The binder covers a surface of loops and short stretches of strand on a bacterial Schlafen AlbA-2 domain-containing protein. Much of this patch lies near the end of the target sequence shown and is lined with proline, valine, methionine and tyrosine. All structures and binding effects described here are predictions, not measurements.

Target sequence: MEEERAQEIYNRIKEEGLKAIDDYILTRSSEELFLDFKKSADDGKGKTLHPNDRNNLAKAISGFGNSEGGVIIWGIDCSRDSDGADVARAKHPIENVARFVSLLQSAVSACTIPPHSKVENFSIAENGKNSGFVATLITKSTSAPHQCVNDYKYYMRAGSSFTPVPHAV

Starting minibinder: MSISQRIERLLVQLIFALRRNRDEEAPEYVRQLREALSQLPKEEIRKFLKQLEEFFERASGNLPPEQAEKESRFLREIIEAFDEENQ

This is the structural model for those sequences.
Amino acid sequence: MEEERAQEIYNRIKEEGLKAIDDYILTRSSEELFLDFKKSADDGKGKTLHPNDRNNLAKAISGFGNSEGGVIIWGIDCSRDSDGADVARAKHPIENVARFVSLLQSAVSACTIPPHSKVENFSIAENGKNSGFVATLITKSTSAPHQCVNDYKYYMRAGSSFTPVPHAV
Amino acid sequence: MSISQRIERLLVQLIFALRRNRDEEAPEYVRQLREALSQLPKEEIRKFLKQLEEFFERASGNLPPEQAEKESRFLREIIEAFDEENQ
């Protein structure tokens, strides 16, 4: 059921494209259990995936894969409003969405131990441009639990954040 | 594998089992967690149990009430094993 929810969100984004993006910002949508907004650390300008973007991808693969799945939308500035909620505030487009998708896809298998085999990326170009947004679907994993390679922590989705599982020192 | 890594792995396995309705696996994970935690100094046990409570409070907010209660029961089993030594 929760796996179906992440797929439903992803399918809507694929079907509606920019309309879905515009709706999230217009309604100031909050992040939720199955949905996370990210801007790229360098707006996708690099020829390699920025280390902060790689880290965010790895935490998400771990957190969503160990939980019930979810979707990242890259290219949206999600920040705290005056009420303290993290909401989709503004577009922060990825400079080259085709390249960014390729960079994300190339990084997936190295993000966690074991690797997650069911991560999909979909680009949404702005009208007449190479810039835009990317949606990443991370399904509930049959290979869970996944450990994030960068810090050797296991993450889970808790509310609207990726929370590391406690460890003893 | 260090004791810290073993504790972390067992906790993840317990959470995963409970969220996938494999409740029959949970007692063994709890038993092994209690055994592993008992190898730590008391202060480290207290710190871990506090982090564990905080983690479950954050993680349970979006769970169905029945699932949250189920996970809370297993959390209490772990904490109560050390209750006489904890505040």
């Amino acid at each position: 059921m929760e796996e179906e929810r992440a797929q439903e969100i992803y399918n809507r984004i694929k079907e509606e494209g920019l309309k879905a993006i515009d709706d999230y910002i217009l309604t100031r949508s909050s992040e939720e259990l199955f949905l996370d907004f990210k801007k790229s650390a360098d707006d996708g300008k690099g020829k390699t995936l920025h280390p902060n973007d790689r880290n965010n991808l790895a935490k998400a693969i771990s957190g969503f894969g160990n939980s019930e799945g979810g979707v990242i939308i890259w290219g949206i500035d999600c920040s705290r409003d005056s009420d303290g909620a993290d909401v989709a505030r503004a577009k922060h487009p990825i400079e080259n969405v085709a390249r960014f998708v390729s960079l994300l896809q190339s990084a997936v298998s190295a993000c966690t131990i074991p690797p997650h085999s069911k991560v999909e990326n979909f680009s949404i170009a702005e009208n007449g441009k190479n810039s835009g947004f990317v949606a990443t679907l991370i399904t509930k994993s049959t290979s869970a639990p996944h450990q994030c390679v960068n810090d050797y922590k296991y993450y889970m989705r808790a509310g609207s954040s990726f929370t590391p599982v406690p460890h003893a020192v | 594998m260090s004791i810290s890594q073993r504790i972390e792995r067992l906790l993840v396995q317990l959470i995963f089992a409970l969220r996938r309705n494999r409740d029959e696996e949970a007692p063994e994970y709890v038993r092994q967690l209690r055994e592993a935690l008992s190898q730590l100094p008391k202060e480290e046990i207290r710190k871990f149990l506090k982090q564990l409570e905080e983690f479950f409070e954050r993680a349970s907010g979006n769970l169905p009430p029945e699932q949250a209660e189920k996970e809370s029961r297993f959390l209490r089993e772990i904490i109560e094993a050390f209750d006489e030594e904890n505040q």

The 87-residue binder meets this surface mainly through helices 1 and 3. Each variant is built on and compared with the template, the best design so far.

The substitution p.Leu52Phe is computed to be unfavorable. Leucine and phenylalanine at this helix 3 position both only graze target Pro166, so the larger ring adds little contact. Binder Arg20 gains a salt bridge to target Glu68, and the contacts leave the decline unexplained.

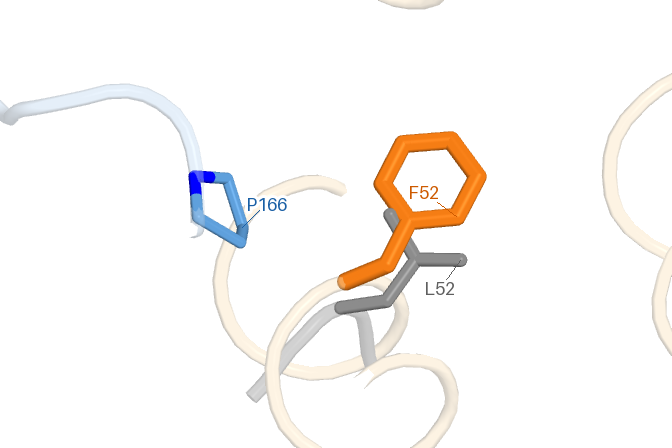
Close-up of p.Leu52Phe near target Pro166, with the old side chain gray, the new one orange and target residues blue. In every panel, a dashed line is a polar contact in that particular model; the text goes by what most predictions agree on, which may be fewer bonds.

The variant p.Leu11Lys + p.Gln51Asn ranks far lower. In the template, Leu11 of helix 1 rests against target Val165 and Pro166, and Gln51 of helix 3 against Pro166. The variant cannot be placed reliably on the target. A charge on this nonpolar patch is a plausible cause, but neither substitution is tested alone.

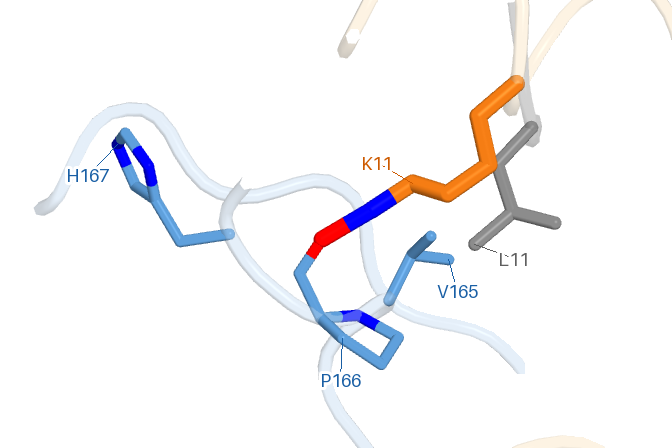
The p.Leu11Lys site beside target Val165, Pro166 and His167.

Together, p.Phe55His + p.Arg58Lys are expected to hurt. In helix 3, the template's Phe55 covers target Met156, Thr163, Val165 and Pro166, while Arg58 only brushes Ala158, Gly159 and Thr163. The variant's binding mode is too uncertain to assign new contacts.

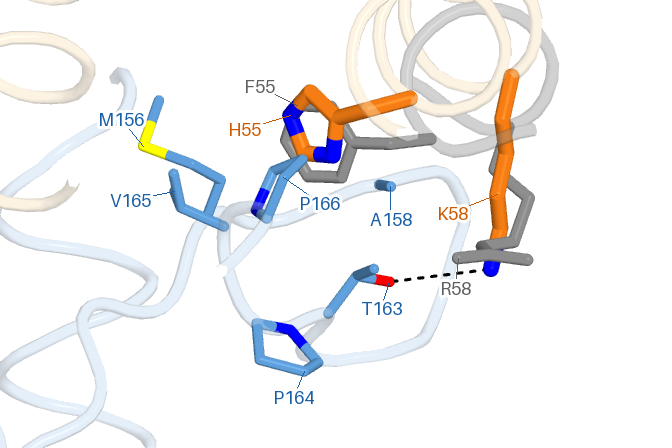
The p.Phe55His + p.Arg58Lys sites with target Met156, Ala158 and Thr163 to Pro166.

On its own, p.Phe55His is predicted to destabilize the complex. The placement is again uncertain, so the change at binder position 58 is not needed for the loss. The smaller, more polar imidazole probably suits the hydrophobic surface around target Val165 and Pro166 less well than a phenyl ring.

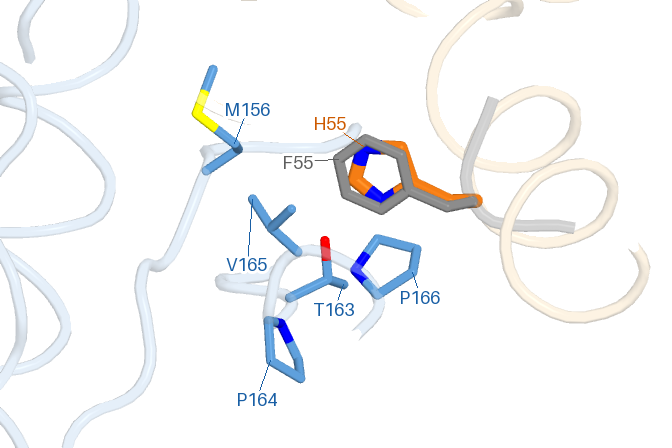
Close-up of p.Phe55His facing target Met156 and Thr163 to Pro166.

With p.Arg20Glu + p.Arg58His, the ranking is essentially unchanged. Glu20 in helix 1 makes no lasting contact, giving up arginine's hydrogen bond to the target Ser141 backbone but also its like-charge approach to Lys140. His58 lies against target Thr163 and hydrogen-bonds to it and Ser161. Binder Phe16 reaches target Asn66, while Ile15 leaves Met156. Gains and losses may cancel.

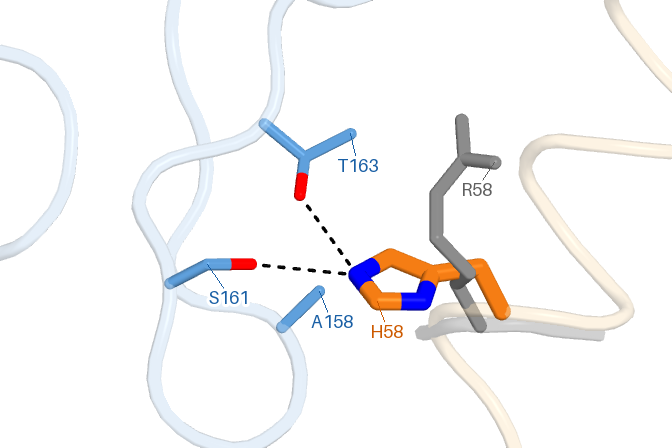
The p.Arg58His site near target Ala158, Ser161 and Thr163.

The helix 1 pair p.Glu8Arg + p.Phe16Arg is computed to be about neutral. Arg8 keeps glutamate's contact with target Tyr154 and adds His167. Arg16 trades phenylalanine's contact with target Ala144 for hydrogen bonds to the backbone of Gly65, Asn66, Ser67 and Ser141. Nearby contacts rearrange, with binder Val12 moving from target Tyr154 to Met156, but the new hydrogen bonds bring no net predicted benefit.

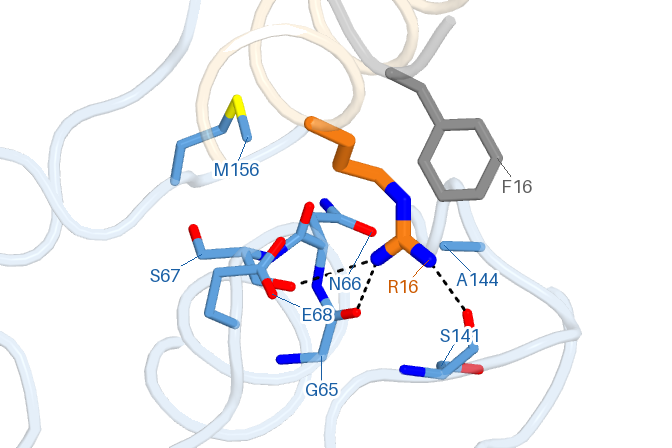
Close-up of p.Phe16Arg among target Gly65 to Glu68, Ser141, Ala144 and Met156.

A large destabilization is predicted for p.Glu8Trp + p.Gln51Tyr. The template's Glu8 and Gln51 touch target Tyr154 and Pro166, respectively, whereas the variant finds no dependable arrangement. The rigid, bulky rings may crowd the interface, though their effects cannot be separated.

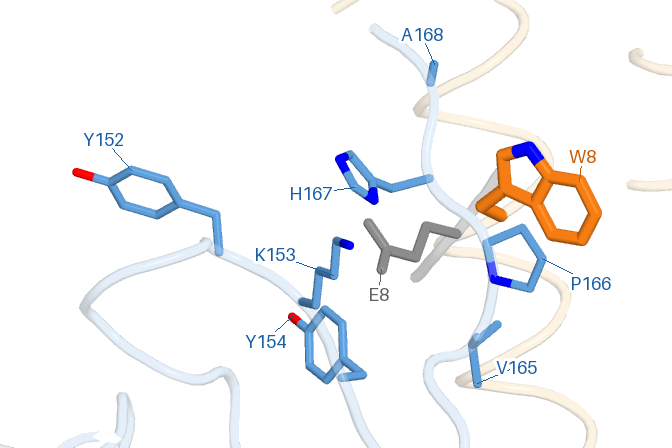
The p.Glu8Trp site with target Tyr152 to Tyr154 and Val165 to Ala168.

The substitution p.Lys47Ala is expected to make little difference. Neither side chain at this helix 3 position holds a contact with the target. Binder Ser4 gains packing against target Ala168 and Gln51 a hydrogen bond to the His167 backbone, but the starting design remains the template.

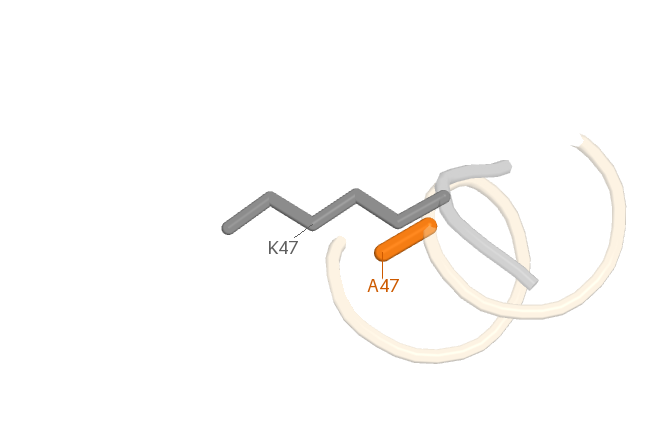
Close-up of p.Lys47Ala, with no target residue near enough to be drawn.

The substitution p.Glu8Val is computed to be favorable. Valine lies against target Tyr154, just as glutamate does, so the partner alone does not explain the gain. A compact hydrocarbon probably meets the aromatic ring without the cost of partly burying a charge. Val8 is carried forward in the new template.

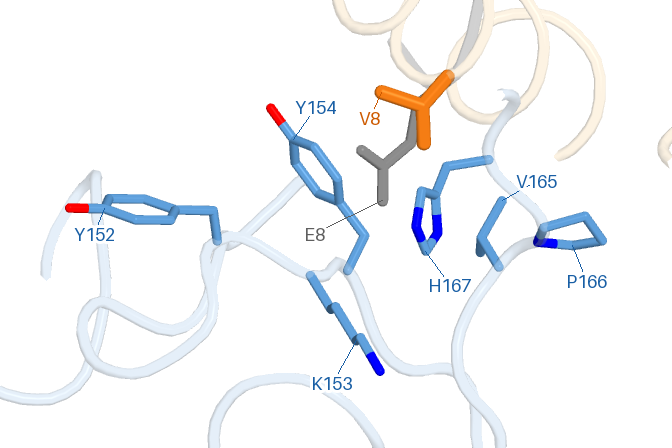
The p.Glu8Val site with target Tyr152 to Tyr154 and Val165 to His167.

The variant p.Arg9Tyr + p.Phe16Thr ranks far higher. In the Val8 template, Arg9 of helix 1 hydrogen-bonds to target Tyr154, and Phe16 contacts Asn66, Ala144, Pro145 and Met156. Now the binder shifts: Tyr9 lies against target Ala144 and Pro145, and Thr16 against Glu68. Binder Met1 and Gln5 also reach Pro145 and Ser4 gains packing against Ala168, while Leu11 leaves Val165 and Val12 leaves Pro145 and Tyr154.

Aromatic rings pair well with proline, and the smaller threonine may let the helix settle differently, but neither substitution can be credited alone. Both join the template.

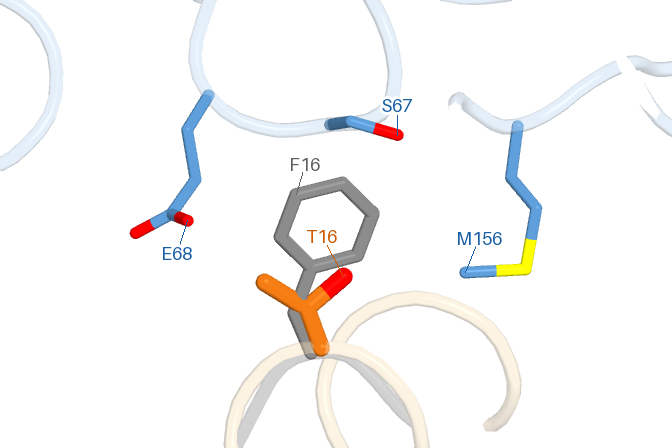
Close-up of p.Phe16Thr near target Ser67, Glu68 and Met156, with the old binder laid onto the new pose.

The substitution p.Arg20Leu is predicted to destabilize the complex. In the shifted pose, binder Arg20 stretches across target Leu33, Phe34 and Glu68 and forms a salt bridge with Glu68. Leucine retains only nonionic contact with Glu68, suggesting that reach and positive charge matter here. The earlier tolerance of glutamate, in a double variant, came before the shift.

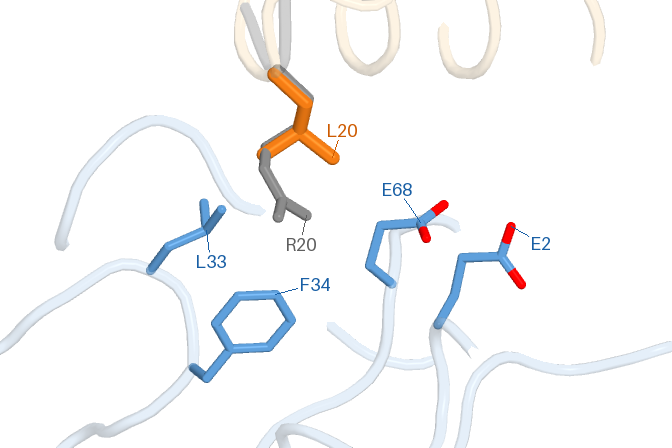
The p.Arg20Leu site with target Glu2, Leu33, Phe34 and Glu68.

The variant p.Phe55Val ranks lower. Binder Phe55 spans target Thr163, Val165 and Pro166 in this template, whereas valine reaches only Pro166, although binder Leu11 regains Val165. Alongside the histidine result, this suggests that the site needs both size and hydrophobicity.

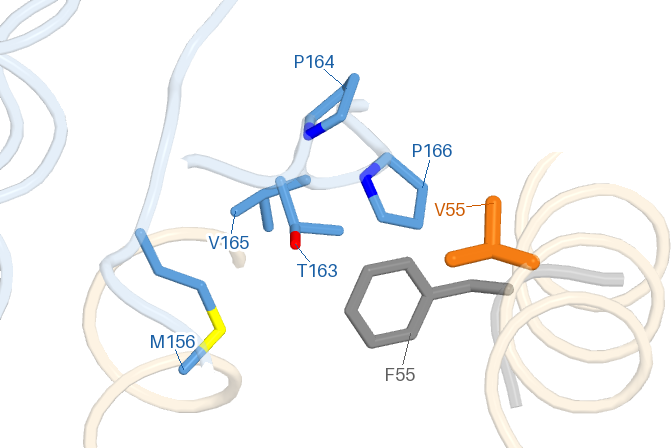
Close-up of p.Phe55Val beside target Met156 and Thr163 to Pro166.

Combining p.Arg20Tyr + p.Glu44Phe is expected to hurt greatly. Tyr20 keeps arginine's contacts with target Leu33, Phe34 and Glu68, but not the salt bridge. In helix 3, Glu44 skims target Val169, while Phe44 has no persistent partner, and binder Ser4 loses its packing against Ala168. The missing charge fits the leucine result, though Phe44 may share responsibility.

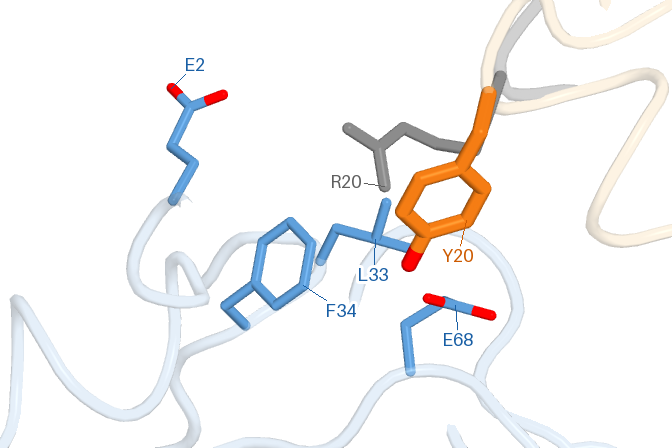
The p.Arg20Tyr site with target Glu2, Leu33, Phe34 and Glu68.

No appreciable change is computed for p.Ser2Thr + p.Gln51Glu. Binder position 2, in the N-terminal loop, stays free of the target with either residue. Glu51 sits against target Pro166, where glutamine only skirts Pro166 and His167, and binder Met1 loses Pro145. These look like minor adjustments at the rim, and the template stands.

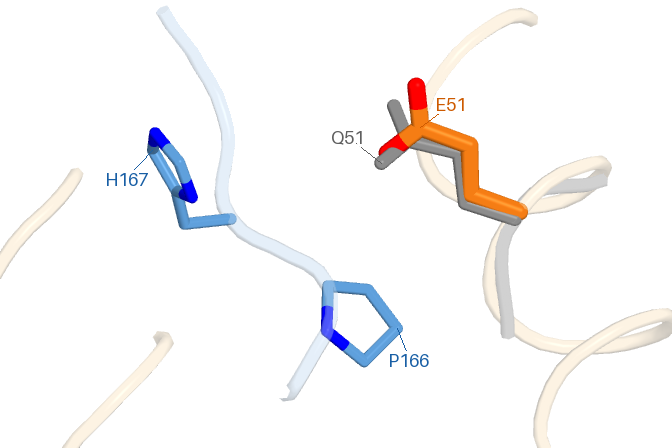
Close-up of p.Gln51Glu near target Pro166 and His167.

The pair p.Ile15Tyr + p.Phe55Met is computed to be unfavorable. Tyr15 in helix 1 keeps isoleucine's contact with target Met156 and adds Ala158. Met55 touches target Met156 and Pro166 but gives up Thr163 and Val165. Binder Leu11 and Leu40 gain target Val165 and Ala168, respectively, while Tyr9 loses Ala144. Flexible methionine may replace the phenyl ring poorly, but Tyr15 could also contribute.

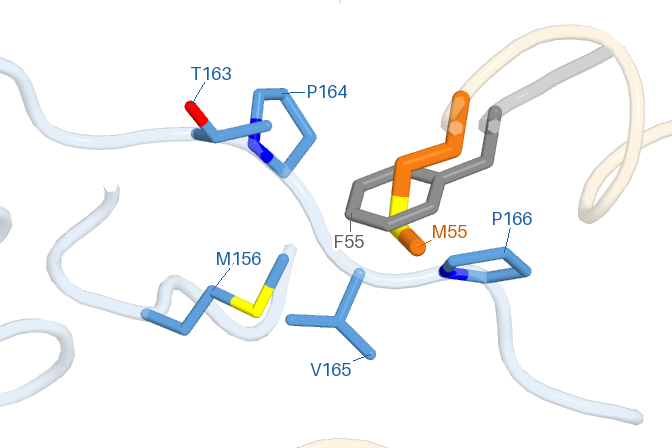
The p.Phe55Met site facing target Met156 and Thr163 to Pro166.

The best design overall is p.Glu8Val + p.Arg9Tyr + p.Phe16Thr. It ranks far higher than the start, and its interface is predicted with confidence.

Final sequence: MSISQRIVYLLVQLITALRRNRDEEAPEYVRQLREALSQLPKEEIRKFLKQLEEFFERASGNLPPEQAEKESRFLREIIEAFDEENQ

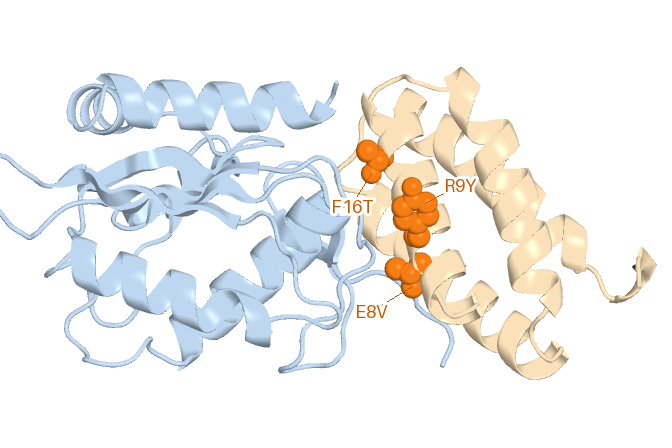
The final complex, with the target pale blue, the binder pale orange and side chains that differ from the start as orange spheres.

For this target, the predictions favor a largely nonpolar binder face with polar contacts at its edges. They favor compact valine at binder position 8, against target Pro145, Tyr154 and His167, and aromatic Tyr9 over Ala144 and Pro145 in combination with small Thr16 beside Glu68. Binder Phe55 supplies a broad hydrophobic ring over target Thr163, Val165 and Pro166. The retained binder residues Leu11, Val12, Ile15 and Phe48 complete the modelled core around target Met156 and Val165 to His167.

At the edges, a long, positive side chain is favored at binder position 20, pairing with target Glu68, as binder Arg22 also does. Binder Ser4 and Gln13 hydrogen-bond to the target backbone at Ala168 and Asn66. The predictions argue against shrinking Phe55 or making it polar, removing the Arg20 charge in the final pose, and placing phenylalanine at position 52. On evidence from paired substitutions only, they also discourage a charge at binder position 11 and bulky aromatics at positions 8 and 51.